Side-chain substitutions in a minibinder against a bacterial corrinoid adenosyltransferase

The starting design is a 76-residue helical minibinder that lays its second and fourth helices against a bacterial corrinoid adenosyltransferase, covering a target helix and a neighbouring strand and loop. All structures and binding effects described here are model predictions, and experiments might show something different.

Target sequence: MKKGLVHIYTGTGKGKTTASVGLAARALGQGQGFTVVYAHFMKRPELYGYHEIDSLKALGATVLGFTDGHPHFNKTLKPEDLRKQVADALVYLSGYCVTSAPDLLIMDEILICVRDGFLDEADLIRFIELKPQSTELILTGRGATRGLIEKADYVSEINKVKHPYDEGMASRKGIEF

Starting binder sequence: MTFFEALAISINPGQNGRAAEAMKTLREGAERGDPEVLRAVEAVMADPEVTPLQREQLQLVYDRLREILEEALRRQ

The two are predicted to dock like this:
Amino acid sequence: MKKGLVHIYTGTGKGKTTASVGLAARALGQGQGFTVVYAHFMKRPELYGYHEIDSLKALGATVLGFTDGHPHFNKTLKPEDLRKQVADALVYLSGYCVTSAPDLLIMDEILICVRDGFLDEADLIRFIELKPQSTELILTGRGATRGLIEKADYVSEINKVKHPYDEGMASRKGIEF
Amino acid sequence: MTFFEALAISINPGQNGRAAEAMKTLREGAERGDPEVLRAVEAVMADPEVTPLQREQLQLVYDRLREILEEALRRQ
Repeated sequence: MKKGLVHIYTGTGKGKTTASVGLAARALGQGQGFTVVYAHFMKRPELYGYHEIDSLKALGATVLGFTDGHPHFNKTLKPEDLRKQVADALVYLSGYCVTSAPDLLIMDEILICVRDGFLDEADLIRFIELKPQSTELILTGRGATRGLIEKADYVSEINKVKHPYDEGMASRKGIEF
Repeated sequence: MTFFEALAISINPGQNGRAAEAMKTLREGAERGDPEVLRAVEAVMADPEVTPLQREQLQLVYDRLREILEEALRRQ
């Protein structure tokens, strides 16, 4: 029986989402019915259709989005509504795993949901513990907690060494976002 | 959408484009104290075409909606 492992991509540097998308692309490239679910958090819906989401859909991933971004960037999104959206996602994904047992599940930016108080750490730990044995699980975001790190099999920390934002450069479509 | 439509989406992973809308529909029904939300889950769970795994999935949904509904009724 295949054993799926738990990965954390964390740290302050650029590349956490890109690494998870790269893993999904590799997995989908094998064909043979390998199933990939990419669930994203904290992203604005109007940006989802232009970048990695379009590419993942074209490659055959199931793409799910449950949040309307982050309150810092979406002033109409109240923190209490974001907590509800994240809870909806956890219930849906738990059930999805029960019925479908995807080969790879990526929960992009879920760690920020825990860091910023939109998801209790204990609820995410319970999700990890109850996942299908065969499902490879990828969790990304800044600020991975000690408890989540202890539940992971791999932890990759992407840290900033140099970044043009520190020198005044603005974000560029297709590269930073 | 109706509660039944939302539940159909929730147990059919191939209809993922509306998953967030479906979960929101169910949650908002429970939040306003609408007893039909749990009746709809019970009706789908009773369908003989529902597999044991789908029933287990529906039980997770039911338990969450029940908690929300009970909280909403306490606050009335």

On binder helix 2, Asn16, Ala19 and Ala20 cover target Leu64, Phe66 and Tyr92, Met23 rests on the target helix, and Arg27 and Glu31 form salt bridges with target Asp88 and Lys84, respectively. Binder helix 4 follows the target helix from Val91 to Thr99.

Round 1 tests Gln57Met in helix 4, where the glutamine lies against target Gly95 and Thr99. The variant is a far poorer predicted binder and is dropped. It cannot be placed reliably on the target, so no contacts explain the loss.

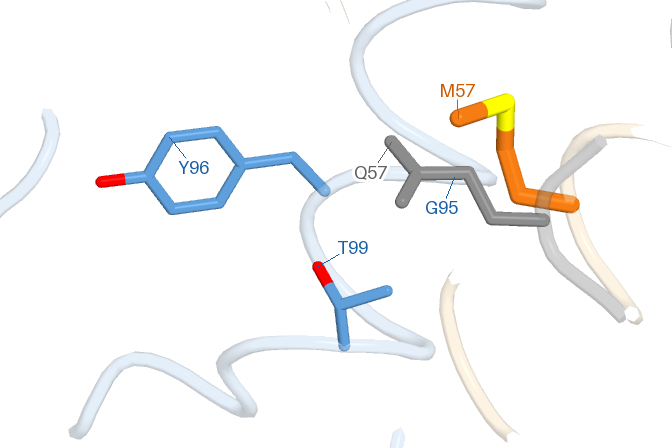
Gln57Met laid onto the earlier pose near target Gly95, Tyr96 and Thr99, with the old side chain gray, the new one orange and target residues blue. Here and below, any dashes link polar atoms that lie close in one sampled model; the description keeps to bonds found in a majority of the models.

Round 2 makes the substitution Leu53Asp, replacing a helix 4 leucine that touches target Thr99. This gives a better predicted binder, which becomes the current lead. Asp53 meets both Val98 and Thr99 of the target, and binder Arg64 gains a hydrogen bond to the backbone of target Lys84. Aspartate often stabilizes the start of a helix, which may help here.

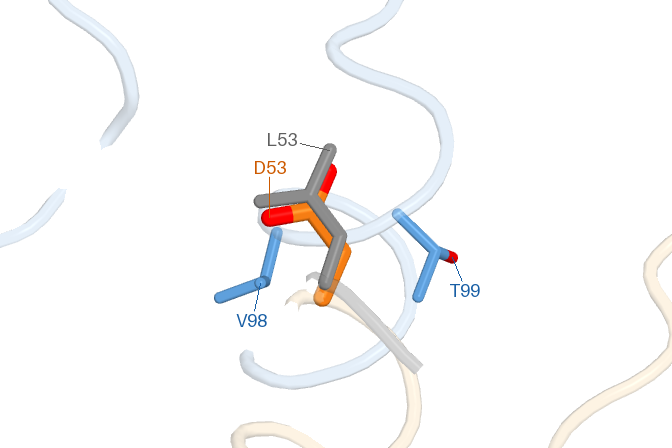
Leu53Asp beside target Val98 and Thr99.

Round 3 combines Asn16Glu + Ala19Phe + Met23Tyr + Gln54Leu. Asn16 contacts target Leu64, Ala19 contacts Phe66 and Tyr92, Met23 spans Asp88, Val91 and Tyr92, and Gln54 grazes Thr99. The result is a much poorer predicted binder and is set aside. No dependable pose emerges; two new aromatic rings may overfill the interface, though no single substitution can be blamed.

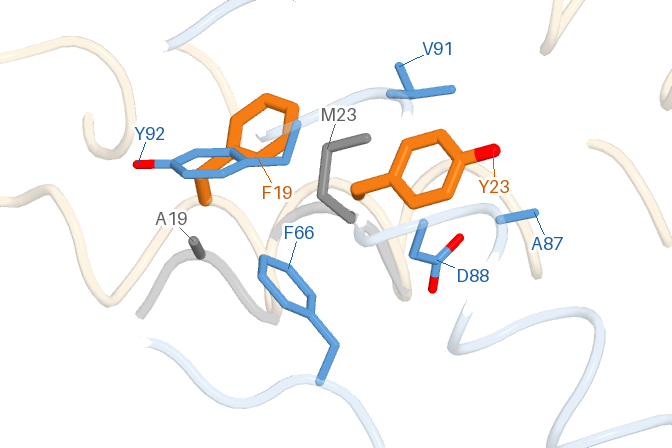
Met23Tyr and Ala19Phe laid onto the earlier pose, with target Phe66, Asp88, Val91 and Tyr92.

Round 4 introduces Ala20Pro in helix 2, where alanine sits on target Phe66. The current lead stays, as this is a far poorer predicted binder. Proline adds contact with target Gly65, but binder Ala19 loses Phe66, perhaps because the rigid ring changes how the helix sits.

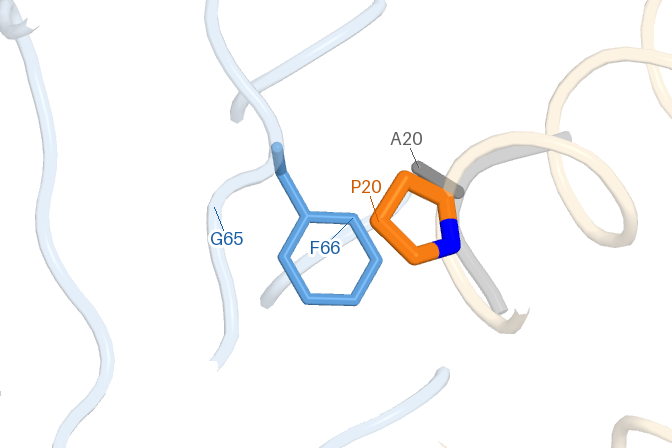
Ala20Pro beside target Gly65 and Phe66.

Round 5 pairs Asn16Ala + Lys24Arg in helix 2. The asparagine rests on target Leu64, while the lysine only brushes Asp88. A better predicted binder results, and both substitutions are kept. Ala16 lightly touches target Thr62, Leu64, Tyr92 and Tyr96, and Arg24 lies at the fringe of Asp68 and Asp88. A small side chain may suit the first patch and a long cation the acidic one, but their effects are not separated.

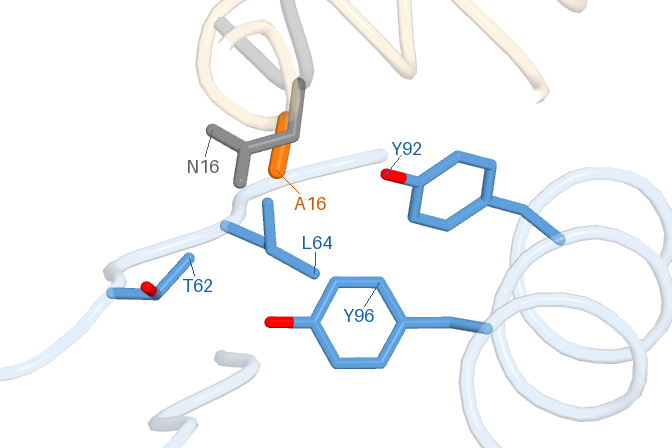
Asn16Ala among target Thr62, Leu64, Tyr92 and Tyr96.

Round 6 applies Ser10Leu + Ala20Pro + Glu56Tyr + Arg64Tyr. Ser10, in helix 1, grazes target Tyr92, Ala20 touches Phe66, and Glu56 touches Val98. Arg64 lies across target Ala87, Asp88 and Val91, forming a salt bridge with Asp88. The combination is a better predicted binder and takes over as the current lead.

Leu10 now presses on target Tyr92, Pro20 covers Leu64, Gly65 and Phe66, and Tyr56 retains Val98. Tyr64 keeps the arginine's packing and hydrogen bonds to the Asp88 side chain and the backbone of Lys84 and Asp88. Binder Ala16 settles on target Tyr96 as binder Pro13 leaves it, and Ala19 again loses Phe66. The added packing and hydrogen bonds plausibly help, and the accompanying substitutions may either accommodate the proline or outweigh the cost it carries alone.

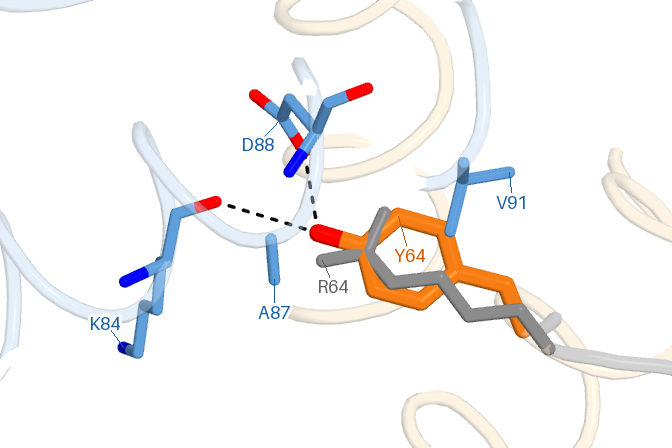
Arg64Tyr with target Lys84, Ala87, Asp88 and Val91.

Round 7 tries Ala19Leu at a helix 2 position facing target Tyr92. Leucine makes a much poorer predicted binder and is not retained. The variant has no trustworthy placement, suggesting that there is little room for more than a methyl group here.

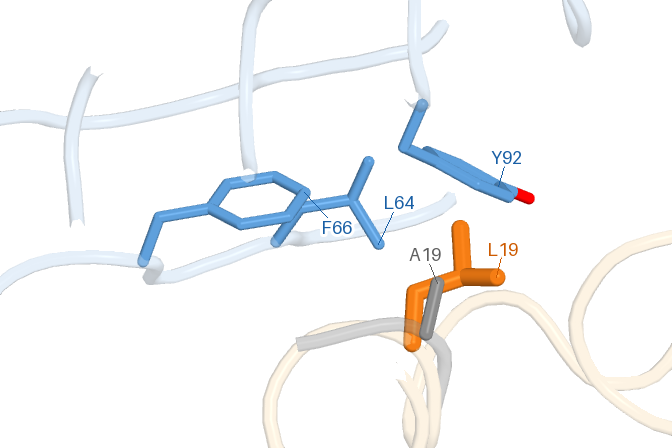
Ala19Leu laid onto the earlier pose, with target Leu64, Phe66 and Tyr92.

Round 8 brings together Ala16Arg + Pro20Leu + Arg27Ala + Tyr64Gln. Ala16 touches target Tyr96, Pro20 spans Leu64 to Phe66, Arg27 pairs with Asp88, and Tyr64 hydrogen bonds to Lys84 and Asp88. This set is discarded as a far poorer predicted binder. Its pose is uncertain. Crowding at positions 16 and 20 and weakened polar contacts around target Asp88 are both possible causes.

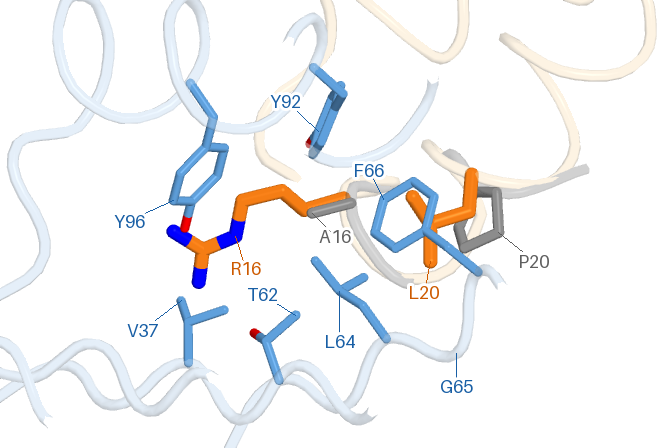
Pro20Leu and Ala16Arg laid onto the earlier pose, near target Leu64, Phe66, Tyr92 and Tyr96.

Round 9 examines Gly17Ser, where the helix 2 glycine skims the target strand at Thr62, Val63 and Leu64. The variant is a comparable predicted binder, so the current lead stands. Serine makes the same faint contacts, apparently adding little, while binder Pro20 slips off target Leu64.

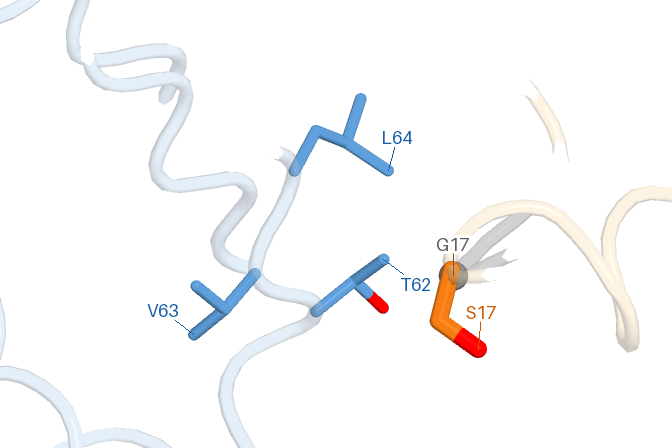
Gly17Ser beside target Thr62, Val63 and Leu64.

Round 10 uses Ala16Gly to remove the methyl group that meets target Tyr96. It yields neither a better nor a poorer predicted binder, and alanine stays. Glycine only grazes target Thr62 and Leu64, implying that the Tyr96 contact is dispensable.

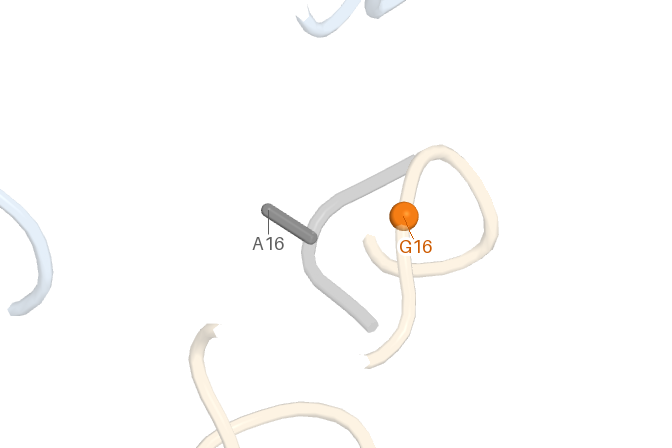
Ala16Gly, with the old binder laid onto the new pose.

Round 11 places Leu60Asn in helix 4, where leucine lies on target Ser94. The outcome is a far poorer predicted binder, and leucine is kept. No reliable complex is modelled. A polar amide probably replaces nonpolar packing badly, and asparagine is also less favorable in a helix.

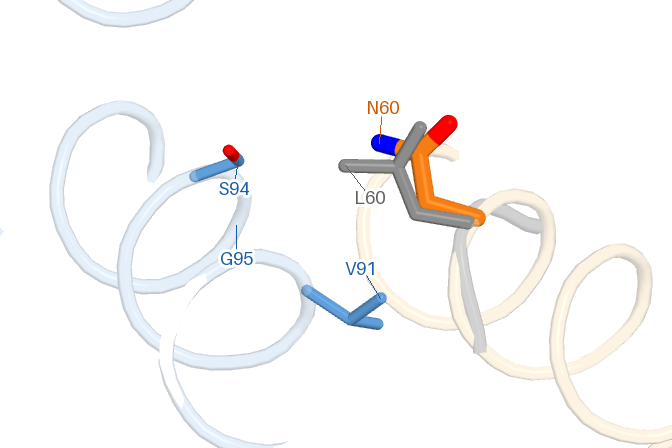
Leu60Asn laid onto the earlier pose, with target Val91, Ser94 and Gly95.

Round 12 tests Tyr56Asn, replacing the helix 4 ring that rests on target Val98. As a predicted binder, the variant is about level with the current lead, which remains in place. Asparagine hardly reaches Val98, and binder Pro20 loses target Leu64, so neither contact appears essential.

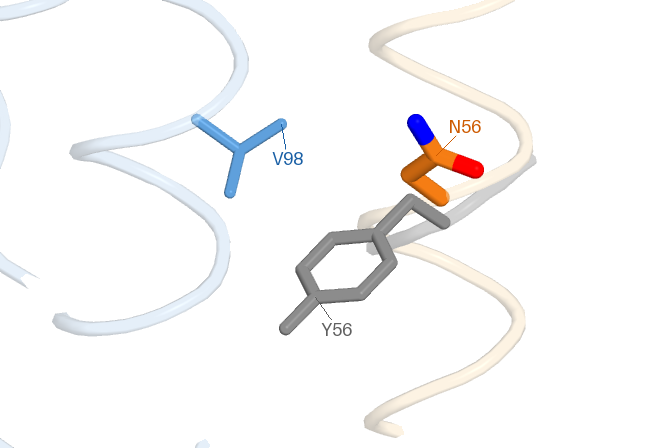
Tyr56Asn beside target Val98.

Round 13 joins Ala16Gln + Arg27Lys. The alanine touches target Tyr96, while the arginine lies against Lys84 and forms a salt bridge with Asp88. Together they produce a much poorer predicted binder and are not carried forward. The binder adopts a different pose, with Lys27 paired to target Asp166 and Gln16 brushing Ala170. Extra bulk at 16, loss of arginine's broad charged group at 27, or both may disfavor the original site.

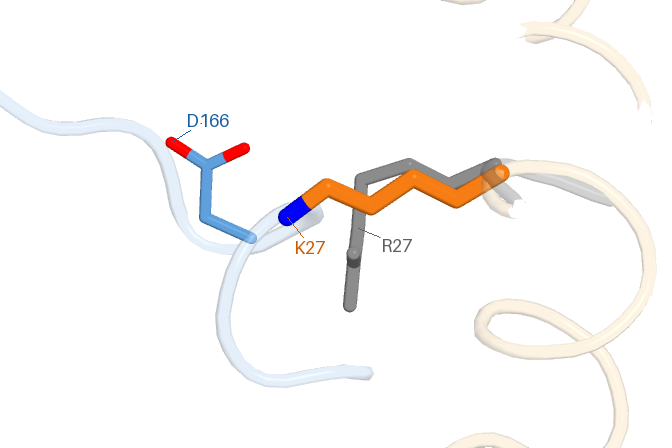
Arg27Lys with target Asp166, the old binder laid onto the new pose.

Round 14 comprises Leu10Lys + Glu31Arg + Asp53Met + Tyr64Trp. Leu10 contacts target Tyr92, Glu31 pairs with Lys84, Asp53 meets Val98 and Thr99, and Tyr64 hydrogen bonds to Lys84 and Asp88. This variant, a far poorer predicted binder, is dropped. It lacks a well-defined pose. Repulsion between binder Arg31 and target Lys84 could contribute, as could a charge at position 10 or loss of the tyrosine hydroxyl.

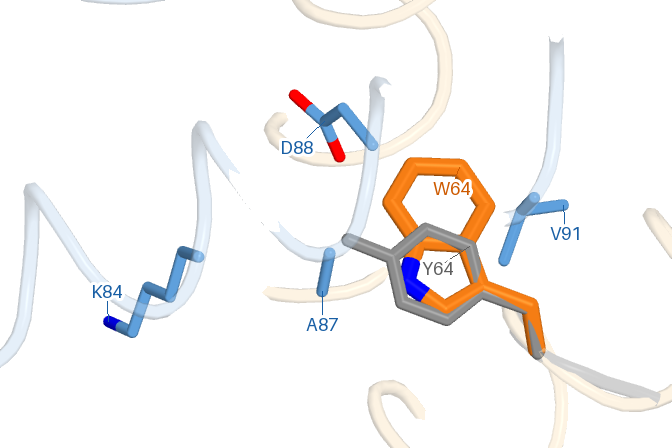
Tyr64Trp laid onto the earlier pose, with target Lys84, Ala87, Asp88 and Val91.

Round 15 makes Gly17Gln + Asp47Arg + Asp53Gly + Gln57Phe. Gly17 skims the target strand, loop residue Asp47 has no consistent target partner, Asp53 touches target Val98 and Thr99, and Gln57 touches Gly95 and Thr99. The result is a roughly equivalent predicted binder, leaving the current lead unchanged. Phe57 spreads over target Tyr92, Gly95, Tyr96 and Thr99, whereas Gly53 and Gln17 make only faint contacts, Arg47 finds no steady partner, and Pro20 loses target Leu64. Gains and losses may cancel. Since phenylalanine fits here, size alone is unlikely to explain the methionine result in round 1.

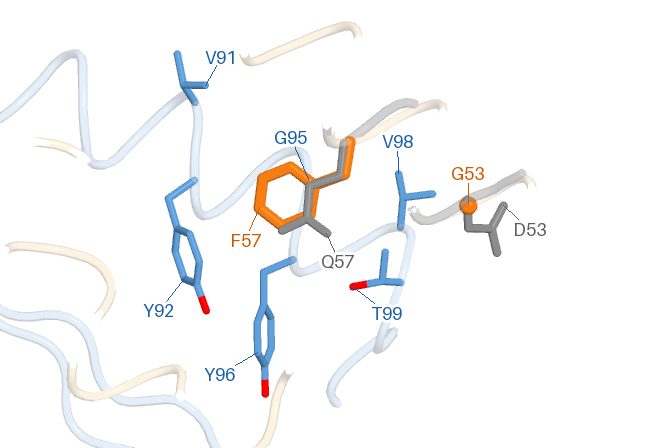
Gln57Phe and Asp53Gly with target Tyr92, Gly95, Tyr96, Val98 and Thr99.

The best design overall is that of round 6, carrying Ser10Leu + Asn16Ala + Ala20Pro + Lys24Arg + Leu53Asp + Glu56Tyr + Arg64Tyr. It is a far better predicted binder than the start, with a confidently modelled interface in which binder Arg24 forms a salt bridge with target Asp68.

Final binder sequence: MTFFEALAILINPGQAGRAPEAMRTLREGAERGDPEVLRAVEAVMADPEVTPDQRYQLQLVYDYLREILEEALRRQ

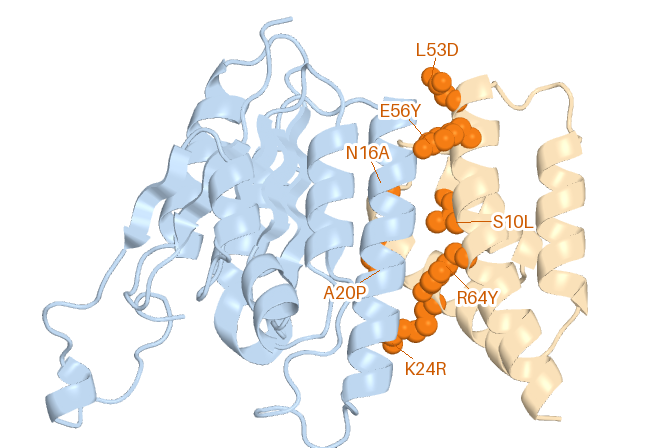
The whole final complex, with the target pale blue, the binder pale orange and side chains that differ from the start as orange spheres.

Against this target, the predictions favor compact binder residues at 16, 19 and 20, facing target Leu64, Phe66, Tyr92 and Tyr96, although proline at 20 is supported only alongside the other round 6 substitutions. Nonpolar Leu10, Met23 and Leu60 cover the target helix. Binder Arg24, Arg27 and Glu31 complement target Asp68, Asp88 and Lys84, while Tyr64 supplies both packing and hydrogen bonds, though none of these four is tested alone. Aspartate is preferred to leucine at 53, position 57 accepts glutamine or, in combination, phenylalanine, and positions 17 and 56 tolerate the changes tried. The predictions disfavor a bulky residue at 19, methionine at 57 and asparagine at 60 and, less certainly, long side chains at 16 or disruption of the polar contacts around target Lys84 and Asp88.